The target is ribonuclease H from Eubacterium, an enzyme that cleaves the RNA strand of RNA–DNA hybrids.

Target sequence: MMEVSLYIDVSGKRIKPGKASFCYVLEYISPAGNTYTKSEIGCMEASGNRLVLSAVIRALRHLKPGCCVTIYTDLHYLESALMLGWLQEWKTDGWTRSDGKEIKNRDLWEQIEQQTKIHNLQVKYTCKSPYTAWMQNEMKNADLEIGQYKELKGQ

Starting minibinder, 82 residues: EDASYVKWVELSDEEIKEIAKNPEKYEKKLRKLIKKEYLEARESGENEVAFILKSEVLPYYLGGTFDIKTGKFKVKKIPKKQ

A model of the two together, with the target as the first chain:
């Protein structure tokens, strides 16, 4: 069973959709102590919440089934959904809010729920990681348009 | 819960116990702790904003929500998994 760390950062957290980017780093450390990474930037018209959720989905799709993934993010929304069981409650309730309207980001949450069947996911809240400065710099230097994605060399 | 905006706050076990016992007494403190998330939720058109109060020593989180329209709030204990 592979243990993988997933670090996520974003260029800006907007309440309403606007042009912004996410960056993630998937990190695997082999039993011999060798570090392997895979990274990507994606530029989107999105709220901060959607940026983070999109990054999670794209990163997880690179993994072989059955990974144990620790997601490092400063998004309590994701932490609550995965660690407090809100995601399962939403699914059980048909993806609806208490007022009967559809939950926000349902399209992304359905995809994340499918990933919980494939991987063991947990969240650790963090404002700072070994990759924060690098990710922020890479997002600042990327010259991407909405809908463009750029794979990055890992360390 | 169904709030897209939630804040997790670390507090002492004594503070959390007091809030759980008399939540209405601490309404002003709770609103202050989540002011940013409350304003963001309102701008986003949400019905509620949530908060989670945690301590390392308690076997539970104290979760709660504020209703954006009425300003009413509620709390409940959420058992931690072992």
């Amino acid at each position: 069973m592979m243990e993988v760390s997933l670090y996520i950062d974003v260029s800006g957290k907007r309440i309403k959709p606007g042009k912004a980017s996410f960056c993630y780093v998937l990190e695997y450390i082999s039993p011999a102590g060798n570090t392997y990474t895979k990274s990507e930037i994606g530029c989107m018209e999105a709220s901060g919440n959607r940026l983070v959720l999109s990054a999670v989905i794209r990163a997880l799709r690179h993994l072989k089934p059955g990974c144990c993934v620790t997601i490092y993010t400063d998004l309590h929304y994701l932490e609550s959904a995965l660690m407090l069981g809100w995601l399962q409650e939403w699914k059980t309730d048909g993806w609806t809010r208490s007022d009967g309207k559809e939950i926000k980001n349902r399209d992304l949450w359905e995809q994340i729920e499918q990933q919980t069947k494939i991987h063991n996911l947990q969240v650790k809240y963090t404002c700072k990681s070994p990759y924060t400065a690098w990710m922020q710099n890479e997002m600042k230097n990327a010259d991407l348009e909405i809908g463009q994605y750029k794979e990055l060399k890992g360390q | 819960e169904d709030a897209s905006y939630v804040k997790w706050v670390e507090l002492s076990d004594e503070e959390i116990k007091e809030i759980a016992k008399n939540p209405e007494k601490y309404e002003k403190k709770l609103r202050k702790l989540i002011k940013k998330e409350y304003l963001e939720a309102r701008e986003s058109g949400e019905n509620e904003v949530a908060f989670i109060l945690k301590s390392e020593v308690l076997p539970y989180y104290l979760g709660g929500t504020f209703d954006i329209k009425t300003g009413k709030f509620k709390v409940k204990k959420i058992p931690k998994k072992q």

The site on the target centres on a helical surface bearing H76, Y77, E79, S80, L84, W86, E89 and W90. Target loops add I15, K16 and a polar group comprising R97, S98, D99 and K104.

Every structure and outcome here is computed from a prediction of the interface, and none is measured. Each design is compared with the parent sequence, meaning the best one so far, and all substitutions are in the binder.

## Design 1: N47D

Q: Binder loop residue N47 hydrogen-bonds to target D99. Does N47D improve complementarity at the interface?

A: No, predicted binding worsens, and no reliable pose emerges. A likely reason is that a neutral hydrogen-bonding amide becomes a negative charge beside another aspartate.

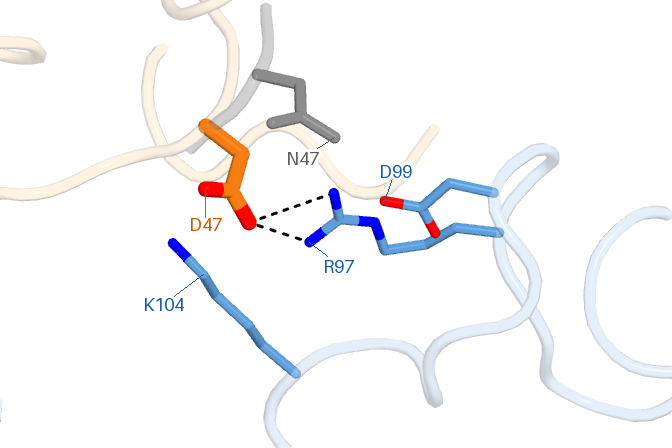
N47D near target R97, D99 and K104, with the old side chain gray, the new one orange and target residues blue. In every panel, a dashed line is a polar contact in that particular model; only those that persist from model to model count as bonds in the text.

## Design 2: E1M

Q: At the binder's N-terminus, E1 rests against target W86 and makes backbone hydrogen bonds to target E89 and W90. Is E1M something I'd regret ordering?

A: No, it greatly improves predicted binding and becomes the parent sequence. M1 keeps the contact with target W86 and the bond to W90, though not the one to E89. Methionine probably suits an aromatic surface better than a carboxylate does.

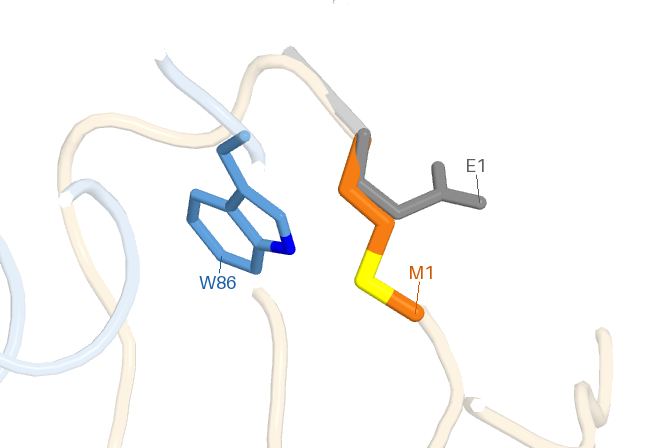
E1M beside target W86.

## Design 3: E46D

Q: Binder loop residue E46 forms a salt bridge with target K104. Would E46D outcompete the parent sequence?

A: No, it is predicted to lose by a wide margin. D46 finds no lasting partner, and the binder sits differently. The charge is unchanged, so the shorter side chain may simply lack the reach.

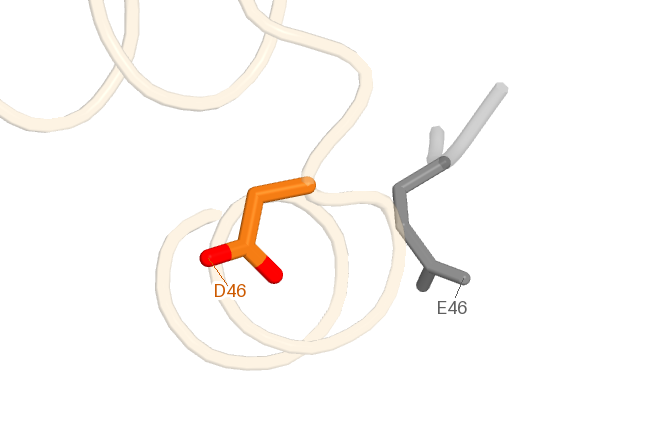
E46D, with the old binder laid onto the new pose.

## Design 4: M1L/A3Y/S4I

Q: In the binder's opening loop, M1 contacts target W86 and W90, while A3 grazes target Y77 and W86. Binder S4 lies against target Y77 and bonds through its backbone to target N49. Does M1L/A3Y/S4I improve the fit?

A: No, modelled binding is far worse, and the binder cannot be placed with confidence. The added bulk may crowd the loop, but no single substitution can be blamed.

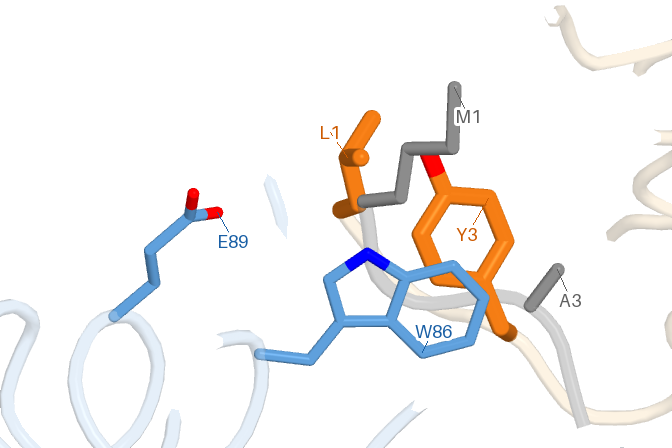
M1L and A3Y with target W86 and E89.

## Design 5: V6H

Q: V6, on the binder's first strand, nestles among target H76, Y77 and W86. Would I regret ordering V6H?

A: Probably; predicted binding falls sharply. There is no trustworthy pose to inspect, but a larger, polar ring plausibly fits poorly where a compact hydrophobic group sat among aromatics.

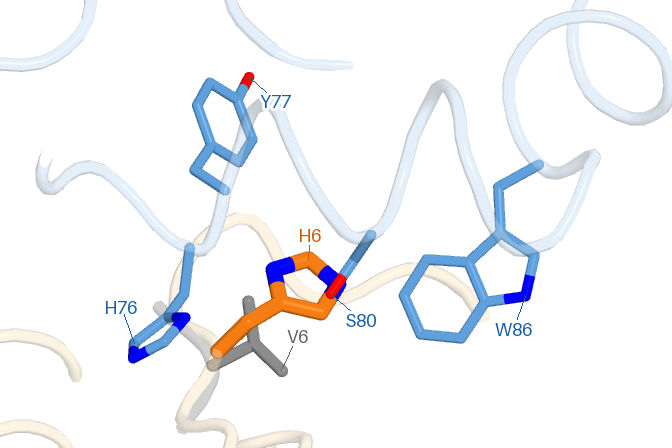
V6H with target H76, Y77, S80 and W86.

## Design 6: E43Y

Q: E43, in the binder's second helix, touches target I15 and makes a backbone hydrogen bond to target K16. Would E43Y beat the parent sequence to the target?

A: No, it would be expected to lose. Y43 lies against both target residues, but the hydrogen bond is gone, and the extra packing apparently does not compensate.

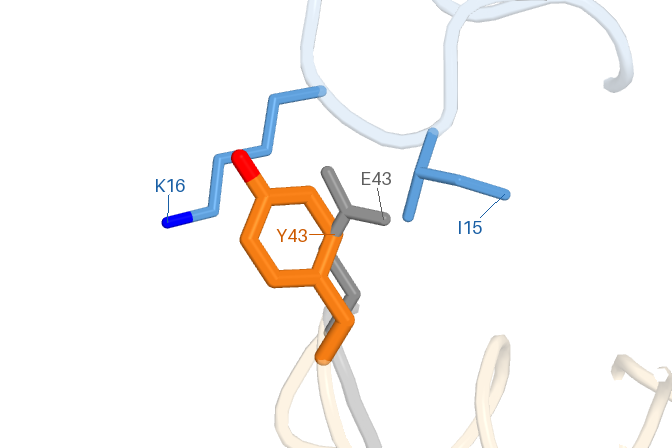
E43Y beside target I15 and K16.

## Design 7: A3W

Q: Binder loop residue A3 only brushes target Y77 and W86. Does A3W improve complementarity?

A: No, computed binding worsens greatly. W3 does meet target W86, and binder D2 gains contacts with target I103 and K104. However, binder V6 loses target Y77 and W86, and binder E40 loses target I15. The large ring seems to make room for itself by displacing existing packing.

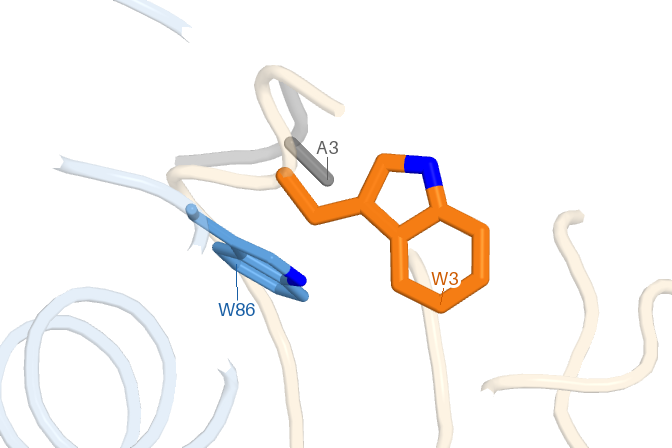
A3W beside target W86.

## Design 8: K54R

Q: Binder loop residue K54 has no consistent partner on the target. Is K54R an order I'd regret?

A: No, predicted binding improves, and K54R joins E1M in the parent sequence. R54 forms a salt bridge with target E79, and binder W8 gains a backbone hydrogen bond to target H76. Arginine's longer reach and broad guanidinium group likely engage a carboxylate that lysine misses.

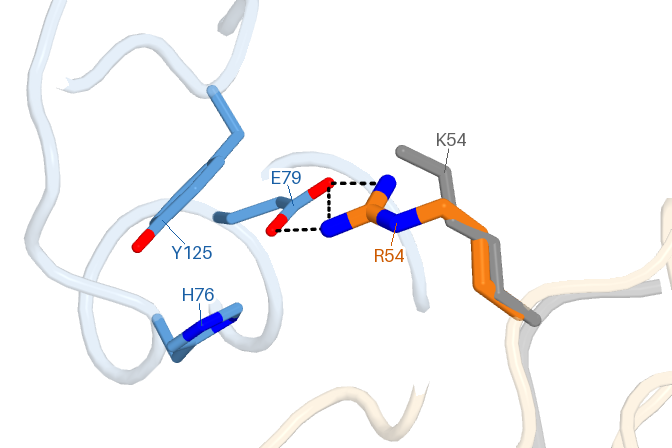
K54R with target H76, E79 and Y125.

## Design 9: W8Y

Q: W8, on the binder's first strand, presses against target H76, E79 and L84, and hydrogen-bonds to target S80 and, through its backbone, H76. Would W8Y outcompete the parent sequence?

A: No, it is predicted to lose badly. Y8 still touches target H76 and E79 and bonds to S80, but loses L84 and the backbone bond. Binder V6 also slips off target H76 and Y77. One ring apparently cannot span what tryptophan's two cover.

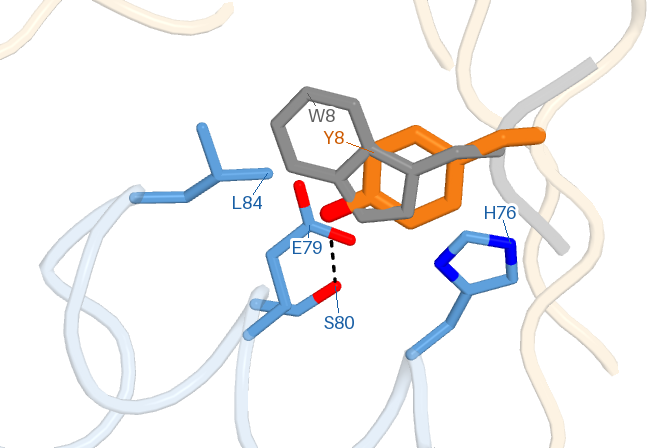
W8Y with target H76, E79, S80 and L84.

## Design 10: W8S

Q: Take the same binder tryptophan, spanning target H76, E79, S80 and L84. Does W8S make a better match?

A: No, predicted binding is much worse. S8 touches only target H76. Binder I52 picks up target W86, but binder Y5 and I78 lose target I15 and L84, respectively. With tyrosine also falling short, the indole's size and shape seem to matter.

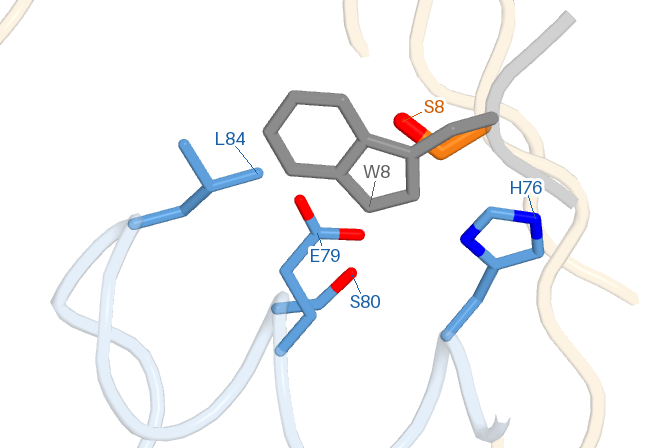
W8S with target H76, E79, S80 and L84.

## Design 11: S4D/R54H/S55A

Q: In the binder's loops, S4 contacts target N49 and Y77, R54 pairs with target E79, and S55 has no regular contact. Would I regret ordering S4D/R54H/S55A?

A: Probably; modelled binding drops steeply and the pose is uncertain. A short, mostly neutral histidine is unlikely to preserve the salt bridge, although the other substitutions may also contribute.

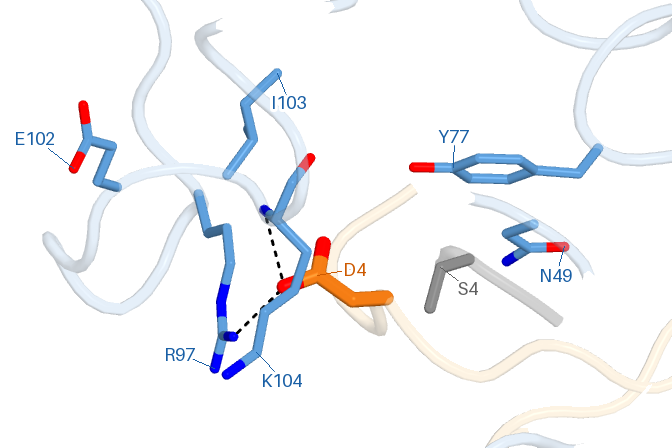
S4D with target N49, Y77, R97, E102, I103 and K104.

## Design 12: W8V/R54Y/I78M

Q: Binder W8 covers the target patch from H76 to L84, binder R54 pairs with target E79, and I78, on the binder's fourth strand, touches target L84. Would W8V/R54Y/I78M win against the parent sequence?

A: No, it is expected to lose heavily, with no dependable pose. Removing both the indole and the positive charge is a plausible cause, though the effects cannot be separated.

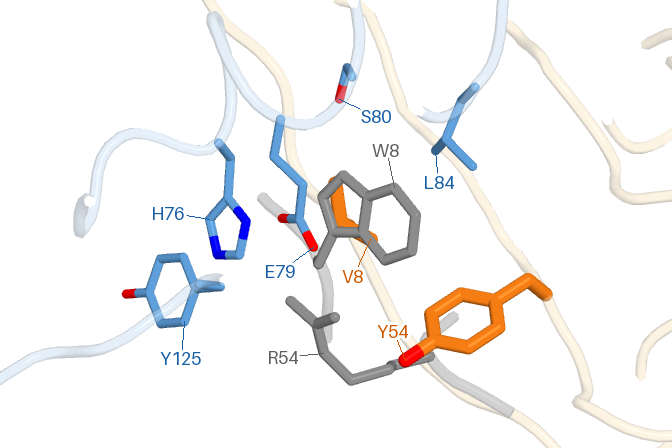
W8V and R54Y with target H76, E79, S80, L84 and Y125.

## Design 13: K7D

Q: K7, on the binder's first strand, makes only glancing contact with target H76. Does K7D improve complementarity?

A: No, predicted binding is far worse, and the binder's placement is unresolved. So slight a contact does not explain this. Aspartate is a poor strand former and may unsettle the neighbouring V6 and W8, or the charge reversal may matter.

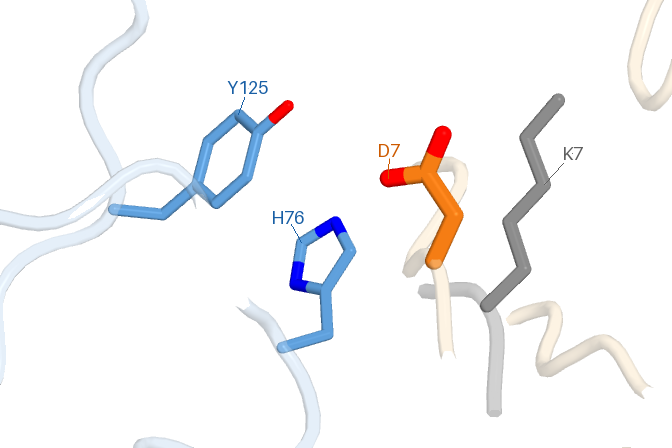
K7D near target H76 and Y125.

## Design 14: S44N

Q: In the parent sequence, S44 of the binder's second helix lightly touches target I15 and K104. Is S44N something I'd regret ordering?

A: Probably; computed binding gets much worse. N44 rests on target I15 and makes a backbone hydrogen bond to target K104, while binder Y5 loses its hold on I15. Crowding is possible, but the contacts hardly account for so large a drop.

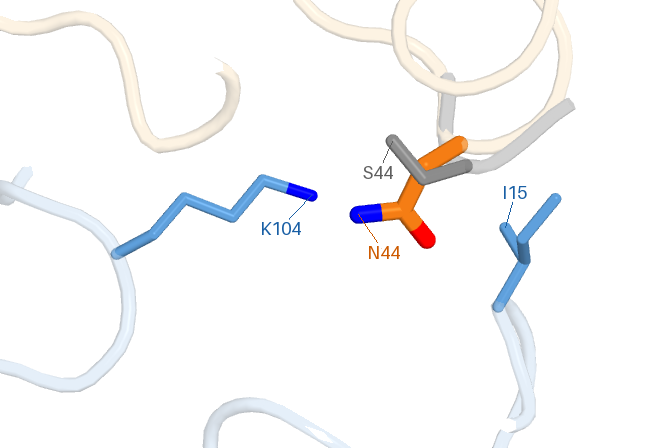
S44N with target I15 and K104.

## Design 15: Y61M

Q: Y61, on the binder's third strand, leans on target L84. Would Y61M outcompete the parent sequence?

A: No, the prediction puts it far behind. M61 scarcely reaches target L84, and although binder A50 gains target W86, binder R54 loses its salt bridge to target E79. The rigid ring may brace this region in a way that flexible methionine cannot.

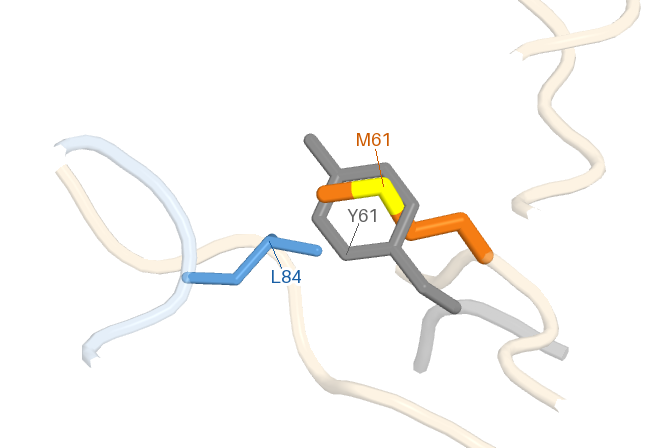
Y61M beside target L84.

## Design 16: E40K/I52V/I78Y

Q: E40, in the binder's second helix, touches target I15, while I52 and I78, on its second and fourth strands, touch target L84. Does E40K/I52V/I78Y improve the fit?

A: Yes, predicted binding improves, and all three enter the parent sequence. K40 and V52 keep the earlier contacts, while Y78 retains target L84 and adds packing and a hydrogen bond with target W86. Binder M1 gains a backbone bond to target E89 and packing against W90, and binder N47 bonds to target R97. Tyrosine's ring and hydroxyl offer a tempting explanation, but the credit belongs to the set.

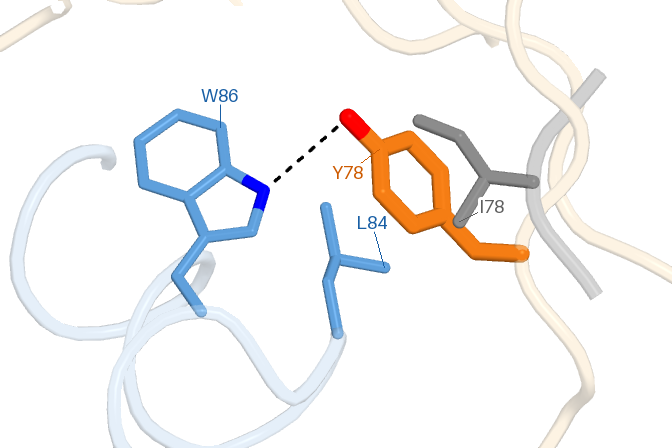
I78Y with target L84 and W86.

## Design 17: K40E/S44L/N47D

Q: Binder K40 touches target I15, binder S44 now hydrogen-bonds to target K104, and binder N47 bonds to target R97 and D99. Would I regret ordering K40E/S44L/N47D?

A: Probably; predicted binding gets worse. E40 still touches target I15, and L44 trades the bonds to target K104 for packing against I15 and K16. D47 forms a salt bridge with target R97 but sits near the like charge of D99. Binder M1 loses its recent gains, and binder D2 gives up a bond to the backbone of target S98 while gaining I103 and K104. Repulsion would fit the result for N47D alone, though it need not be the only cause.

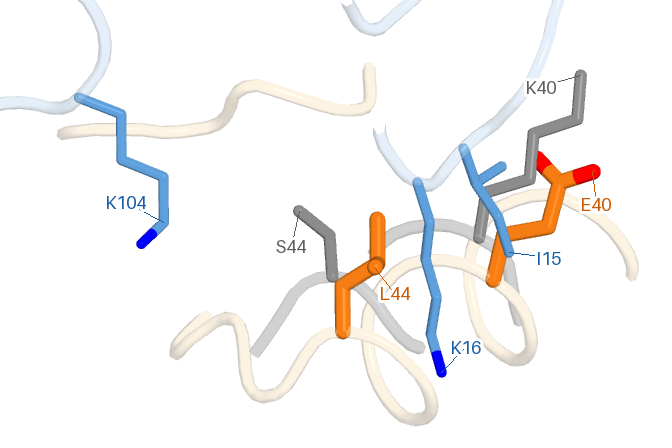
S44L and K40E with target I15, K16 and K104.

## What the target asks of a binder

The best design overall is design 16, which carries E1M/E40K/I52V/K54R/I78Y and is predicted to bind far better than the start.

Final sequence: MDASYVKWVELSDEEIKEIAKNPEKYEKKLRKLIKKEYLKARESGENEVAFVLRSEVLPYYLGGTFDIKTGKFKVKKYPKKQ

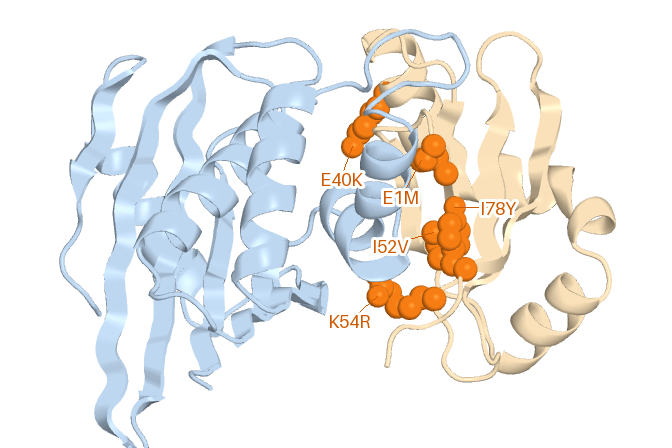
The final complex, with the target pale blue, the binder pale orange and side chains that differ from the start as orange spheres.

The predictions favor closely fitted hydrophobic packing over the target's helical surface. On the binder, that means methionine at position 1 against target W86 and W90, a compact valine at 6 among the aromatics, and tryptophan at 8 reaching from target H76 to L84. Around target L84 they favor tyrosine at binder position 61 and, as a set with K40 and V52, tyrosine at 78.

At the polar contacts, they favor side chains with both suitable charge and enough reach: arginine at 54 for target E79, glutamate at 46 for target K104, and neutral asparagine at 47 for target R97 and D99. They also favor keeping binder positions 3 and 44 small. The changes to avoid, on these predictions, are aspartate at 7, 46 or 47, histidine at 6, tyrosine at 43, and smaller replacements for the aromatics at 8 and 61.